# Side-chain swaps in a minibinder against a Gemmatimonadota carrier domain-containing protein

The starting design is a 63-residue minibinder with three helices, and it has no confidently predicted position on its target. That target is a carrier domain-containing protein from a Gemmatimonadota bacterium, and the sequence used may be only one domain of it.

Target sequence: MTTGGGDGEIQTEIVKAALLRGRMCESVGDVVRTSRNWDIPAGGSLFLLGLFSDIKMLLGVPVSEILEDIDVTDAVRDAILDHEGPGGTILAAVEGYMEADWDRAEGGIGRLGADASTLFDVYVDSIAWAGDRMAYHKDAA

Starting binder sequence: MKKIEKIAKIIKEIKKFVYLLNGGNMTEDAKKIVELFLETMKEKFGLSDEEYKKLKEEVFKDL

This is the structural model for those sequences.
């Protein structure tokens, strides 16, 4: 007998985690765009990239099916599916950091011209942002 | 039109995600979560109030 599934606390944490990953990808992009003259995807695209990379695991469906319905740019699709391009490198670094795979995270952020302190700073700010976002909707209840 | 249409498709996928999290129901809490993403998209893509209204109507049209 389980009490999960319908518990608002569990859904809140899943939503917060998705927001966190999206915000981290966006924020890393903002930082590295100034460090290197790469063709870094726009911030909104990076937010979606991080968001949908997390959601695909939770939905249990092939991410390609989700991406067909959304009409995202080729860059976002390639980053999610194959970790290709600057967006894919950002995603790999963020995924590594969130999974505590420090070698992967450091390698990824290093290829982007930054270092692990960037990931730490982004993480701290993103946690605060996600928390503020969720608190807003508690007031709407 | 193209911008709003793309964002609407994105939110509809998020709506499916929220729907599944709630065991196949769009409870009031589930709708609030969808609205959270709608407001986030308004910010991230710089939507006007008119664009946001159209987006919200399109997203909730199928409920």

All structures here are models, and every effect on binding is predicted from them, not measured. Each trial makes one or more swaps in the current lead, the highest-ranked design up to that point, and is compared with it.

## The binder's second helix

Trial 1 makes three swaps in helix 2, Lys32Tyr/Glu43Thr/Phe45Leu. With the binder's placement uncertain, none of the old residues has a known partner on the target. The variant ranks lower than the starting design and is dropped. It too lacks a reliable pose, so the contacts offer no explanation, and the loss cannot be assigned to any one swap.

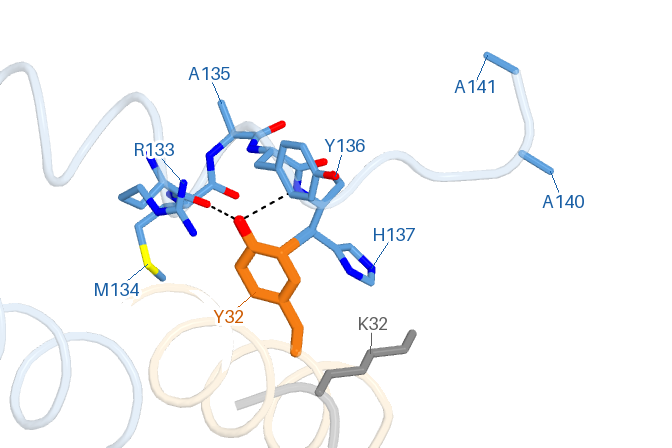
Lys32Tyr near target Arg133, Met134, Tyr136 and His137, with the old side chain in gray, the new one in orange and the target's residues in blue. Each close-up shows one of several predicted models, with close polar atoms joined by dashes; the text goes by what most predictions agree on, which may be fewer bonds.

Trial 2 tests Leu36Gln, which replaces a hydrophobic side chain with a polar amide. The binder's Leu36 likewise has no contacts that can be trusted. This design ranks lower, and the leucine stays. Its placement remains unresolved, so it is only a guess that the position needs a nonpolar side chain to meet the target or support the fold.

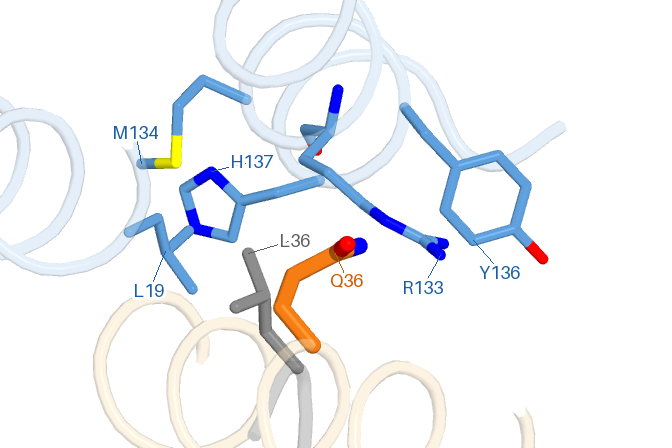
Leu36Gln, with target Leu19, Arg133, Met134, Tyr136 and His137.

In trial 3 the swap is Thr40Ile, again at a residue with no established partner. The result ranks higher and becomes the current lead. The binder now has a defined position, in which Ile40 rests against target Phe47. Threonine and isoleucine both branch at the beta carbon, but isoleucine is larger and has no hydroxyl. That extra nonpolar surface probably suits the aromatic ring and helps helix 2 settle in one place.

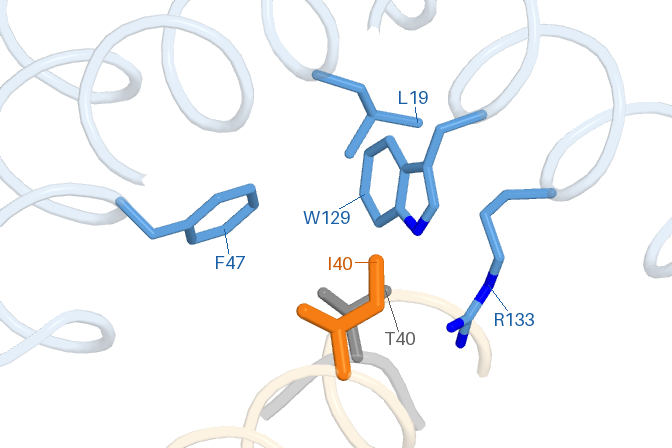
Thr40Ile, with target Leu19, Phe47, Trp129 and Arg133.

Trial 4 introduces Asp29Met, where the binder's aspartate only grazes target Ile10. The design ranks lower than the current lead and is set aside. Met29 brushes target Thr12 and His137, and elsewhere binder Lys9 comes to lie against target Asp69. These contacts do not account for the drop, although the methionine evidently finds no pocket to fill.

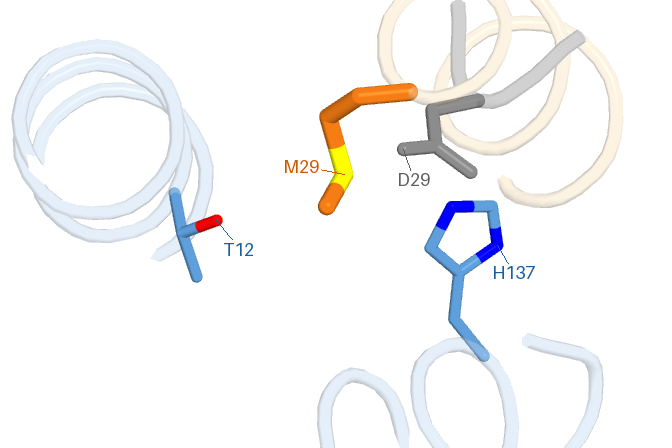
Asp29Met, with target Thr12 and His137.

Trial 5 changes the same aspartate, with its faint contact to target Ile10, by Asp29Asn. This keeps the shape and removes the charge. Again the variant ranks lower, and Asp29 remains. Asn29 forms a hydrogen bond to target Gln11, as does the backbone of binder Leu21, so added hydrogen bonds do not guarantee a better design. Both replacements remove a negative charge, which may be useful in this version of the binder, but the contacts do not show how.

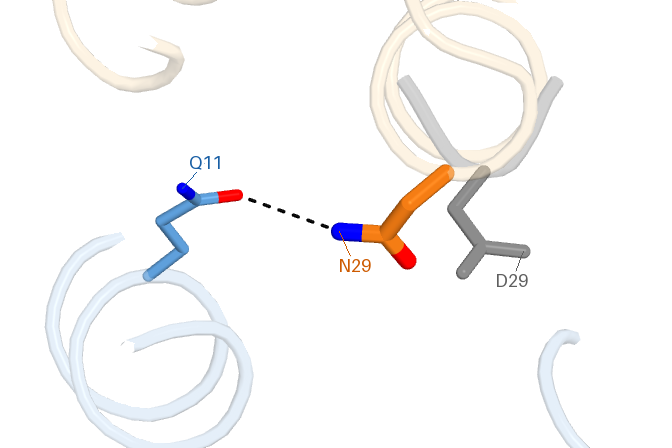
Asp29Asn, with target Gln11.

Next door, trial 6 makes Ala30Tyr at a binder position with no consistent target contact. It ranks lower and is not kept. The tyrosine finds no steady partner either, although binder Glu39 gains a hydrogen bond to target His137 and binder Ile40 reaches target Leu19. The interface leaves the result unexplained. One possibility is that the large ring fits the binder's own fold less well than alanine does.

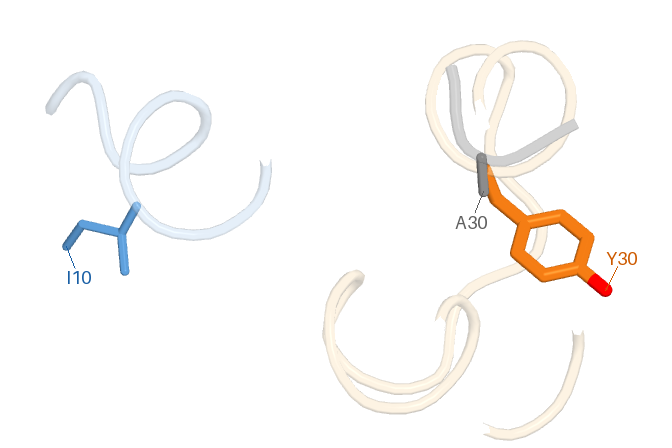
Ala30Tyr, with target Ile10.

Trial 7 tests Met41Leu. In the current lead, this methionine sits against target Phe47 and Leu48. The leucine version ranks higher and takes over as the lead. Leu41 itself makes less contact, only skimming target Leu48. In helix 1, binder Lys9 now meets target Asp69 and binder Leu20 meets target Leu59, while binder Lys6 loses its salt bridge to target Asp71. The shorter, less flexible leucine may let the binder sit differently, so the benefit could be indirect.

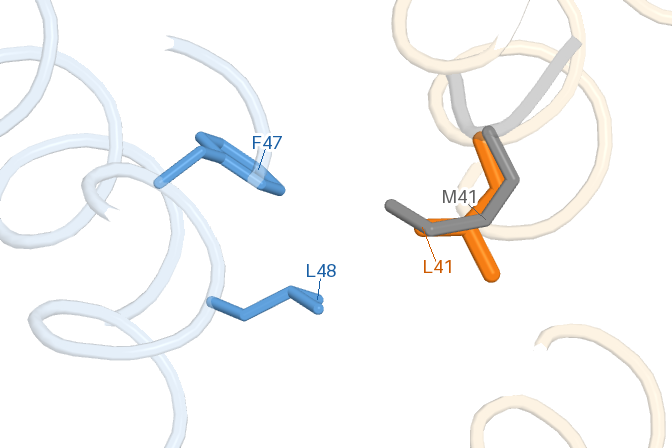
Met41Leu, with target Phe47 and Leu48.

## The first helix and the flanks of the second

Trial 8 combines Lys6Phe/Glu13Tyr/Asp29Met. Beforehand, binder Lys6 makes only slight contact with target Asp71, and binder Asp29 with target His137. Binder Glu13 lies against target Phe52, Ile66, Asp69 and Ile70, with its negative charge close to that of Asp69. The combination ranks higher, and all three swaps are carried forward.

Phe6 now nestles against target Leu48, Ile70 and Val72. Tyr13 keeps the glutamate's neighbors, adds target Leu59 and forms a hydrogen bond to Asp69. Binder Lys9 trades its packing on Asp69 for a hydrogen bond to that residue's backbone and a contact with target Ile70, and binder Lys12 gains a salt bridge to Asp69. Met29 has no steady target contact.

A reasonable inference is that two aromatic rings cover this largely hydrophobic patch better than two charged side chains, while the repulsion at Asp69 is also removed. Neither aromatic swap is tested alone, so neither can take the credit. Asp29Met ranked lower by itself in an earlier lead and may simply be a passenger here.

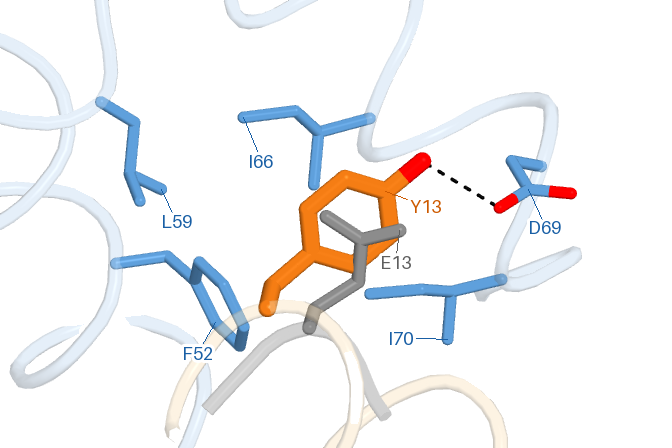
Glu13Tyr, with target Phe52, Leu59, Ile66, Asp69 and Ile70.

Trial 9 pairs Ile14Tyr/Glu35Tyr. The binder's Ile14 is in contact with target Leu51, and its Glu35 just reaches target His137. This design ranks far lower, and both swaps are discarded. Tyr14 touches target Leu51, Ile55 and Leu58 and makes a hydrogen bond to the backbone of Leu51, while Tyr35 still only grazes His137. Binder Ile40 gains target Leu19 but loses Arg133. Binder Tyr13 also loses target Phe52, and binder Leu20 loses target Leu58. The pattern suggests that a bulky ring at position 14 pushes its neighbors off the target, although a contribution from Tyr35 cannot be excluded.

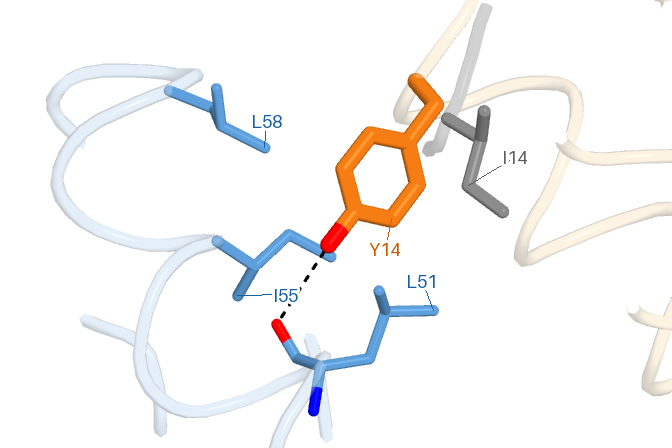
Ile14Tyr, with target Leu51, Ile55 and Leu58.

Trial 10 makes Lys44Tyr/Leu63Ile. Binder Lys44 lies against target Glu26 and Phe47 and forms a salt bridge with Glu26, but is also near the positive charge of target Arg23. Leu63, at the binder's C terminus, has no steady target contact. The variant ranks about level with the current lead, which is retained. Tyr44 forms hydrogen bonds to Arg23 and Glu26 and packs with target Glu26, Gly44 and Phe47, while Ile63 stays out of contact. Binder Leu41 gains Phe47, and binder Ile40 loses target Arg133. Giving up the salt bridge may roughly cancel the benefit of new hydrogen bonds and relief from repulsion.

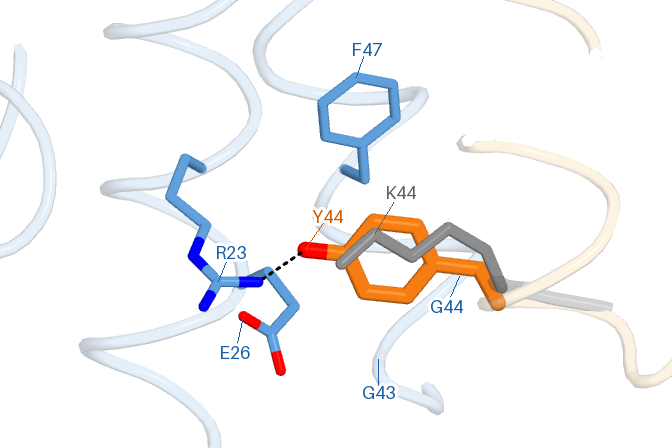
Lys44Tyr, with target Arg23, Glu26, Gly43, Gly44 and Phe47.

In trial 11 the swaps are Ile10Val/Tyr52Lys. The binder's Ile10 sits against target Leu48, Phe52 and Ile70, whereas its Tyr52, in helix 3, has no regular partner on the target. The ranking is essentially unchanged, and the pair is not adopted. Val10 retains all three neighbors, Lys52 makes no steady contact, and binder Lys9 gains a salt bridge to target Asp69. This hydrophobic site appears to accept a branched side chain that is one carbon smaller.

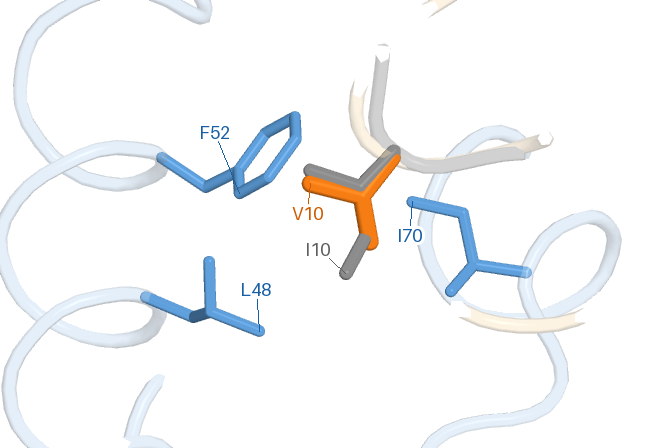
Ile10Val, with target Leu48, Phe52 and Ile70.

Trial 12 tests Ile10Val/Ile11Met. Binder Ile10 starts from the same contacts with target Leu48, Phe52 and Ile70, and binder Ile11 has no lasting target contact. The pair ranks higher, giving a new lead with both swaps. Val10 again keeps its partners, Met11 does not engage the target, and binder Leu41 gains a contact with target Phe47. Since the valine brought no clear gain alongside Tyr52Lys, Met11 or the particular pairing may matter, perhaps by adjusting how the binder's helices pack together. The trials do not separate these possibilities.

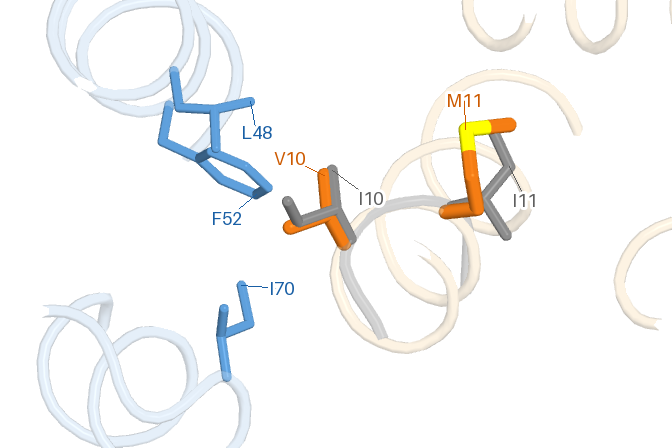
Ile10Val/Ile11Met, with target Leu48, Phe52 and Ile70.

## The N terminus and the edges of the interface

Trial 13 applies Met1Ser to the binder's first residue, which makes no consistent contact with the target. The serine version ranks higher and replaces the current lead. Ser1 has no steady partner either, so the contacts do not explain the gain. A small polar residue may suit the start of a helix better than methionine does.

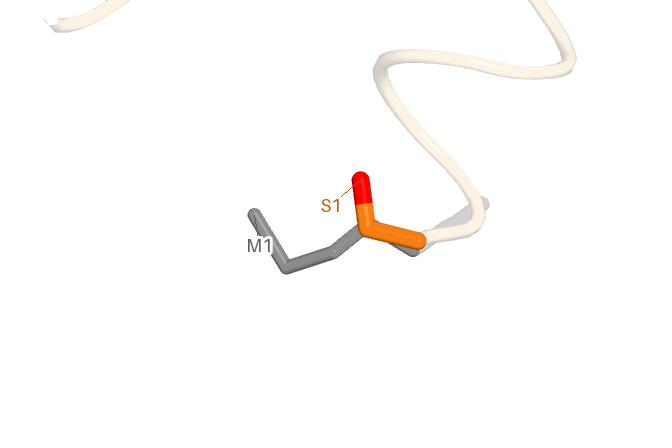
Met1Ser, with no target residue close enough to be drawn.

Trial 14 makes Leu21Ile in helix 1. Binder Leu21 lies against target Gln11, Ile14 and Leu58, and its backbone forms a hydrogen bond to Gln11. The two designs rank about the same, and leucine is kept. Ile21 retains only the contact with target Ile14, and binder Leu20 loses target Leu58. That these losses cost so little suggests that this end of the helix is tolerant of change.

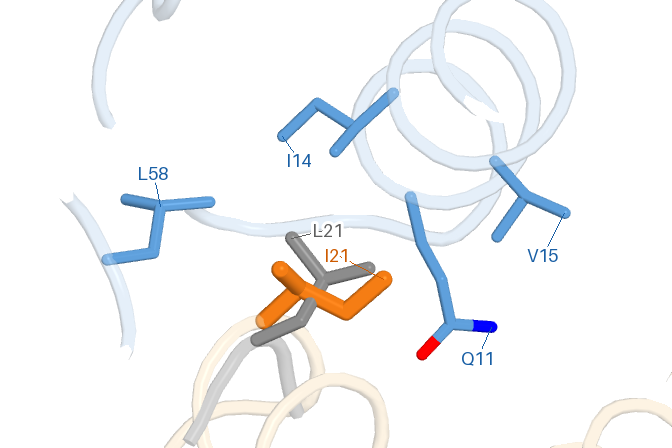
Leu21Ile, with target Gln11, Ile14, Val15 and Leu58.

Trial 15 tries Leu21Gln, starting from the same leucine contacts with target Gln11, Ile14 and Leu58. It too ranks on a par with the current lead and is not taken up. Gln21 touches target Ile14, and its backbone forms a hydrogen bond to the backbone of Gln11. Binder Phe17 gains target Val15, while binder Leu20 loses Leu58 and binder Ile40 loses target Leu19. With both a polar and a branched nonpolar replacement tolerated, position 21 probably has no strict side-chain requirement.

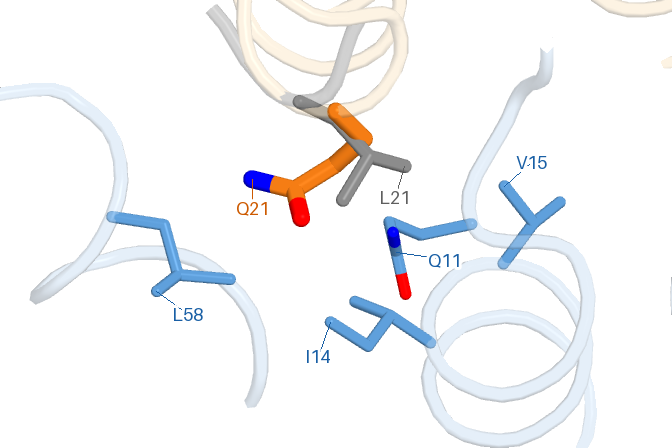
Leu21Gln, with target Gln11, Ile14, Val15 and Leu58.

Trial 16 introduces Lys9Val. The binder's lysine forms a hydrogen bond to the backbone of target Asp69 and rests on target Ile70. The ranking hardly moves, so Lys9 stays. Val9 lies against both target residues without the hydrogen bond. Nonpolar contact may compensate for a bond that is worth little where water can compete for it.

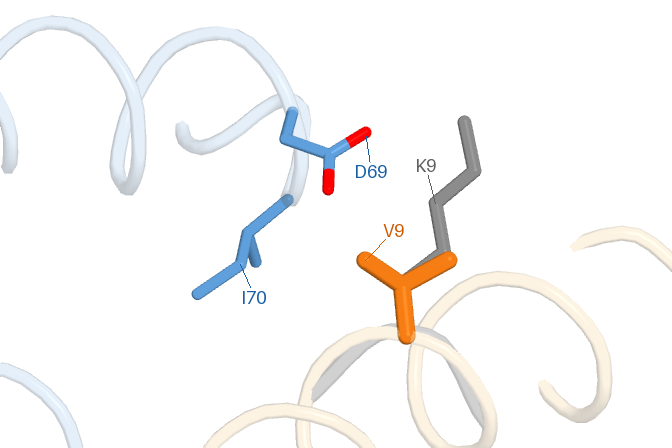
Lys9Val, with target Asp69 and Ile70.

Trial 17 tests Glu35Gln, neutralizing a binder residue that leans on target His137. The variant ranks neither clearly higher nor lower, and the current lead stands. Gln35 has no steady target contact, which suggests that neither the charge nor the contact with His137 contributes much to predicted binding.

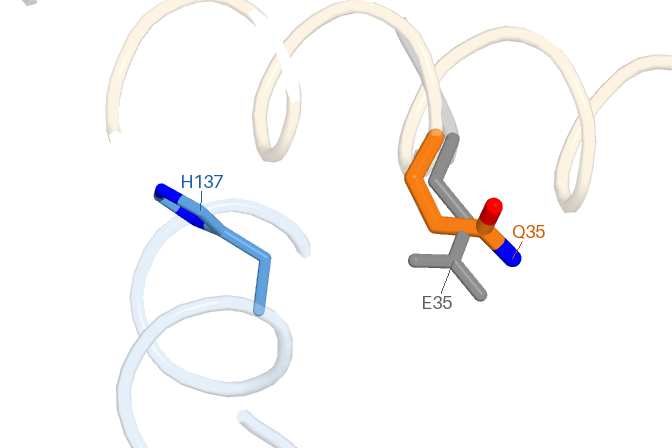
Glu35Gln, with target His137.

## The resulting complex

The best design overall is the lead from trial 13, which carries Met1Ser/Lys6Phe/Ile10Val/Ile11Met/Glu13Tyr/Asp29Met/Thr40Ile/Met41Leu. It ranks far higher than the starting design, and its interface is predicted with confidence.

Final binder sequence: SKKIEFIAKVMKYIKKFVYLLNGGNMTEMAKKIVELFLEILKEKFGLSDEEYKKLKEEVFKDL

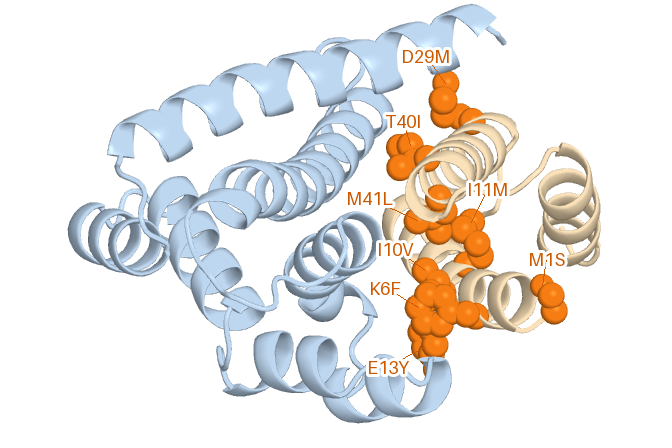
The whole final complex, with the target in pale blue, the binder in pale orange and the side chains that differ from the start as orange spheres.

## What the target asks of a binder

The predictions favor two helices that cover a broad hydrophobic surface. On helix 1, aromatic Phe6 and Tyr13 and the small, branched Val10 together cover target Leu48, Phe52, Leu59, Ile66, Ile70 and Val72. Binder Ile14, Phe17 and Leu20 extend that cover over target Leu51, Ile55 and Leu58.

On helix 2, the clearest preference is for isoleucine over threonine at position 40, facing target Leu19, Phe47, Trp129 and Arg133. Leucine is favored over methionine at 41 and over glutamine at 36. Binder Ile33, Phe37 and Phe45 add nonpolar contacts, although none is tested alone.

Around this core, the modeled interface pairs opposite charges: binder Lys12 with target Asp69, binder Glu43 with target Arg133, and binder Lys44 with target Glu26. Positions 9 and 21 accept quite different side chains, and position 35 does not appear to need its charge.

The predictions argue against tyrosine at position 30 and, less certainly because those swaps came in groups, against an acidic residue at 13 beside target Asp69 and a bulky ring at 14. They give no support to adding contacts or hydrogen bonds for their own sake, especially when neighboring hydrophobic residues lose their hold on the target.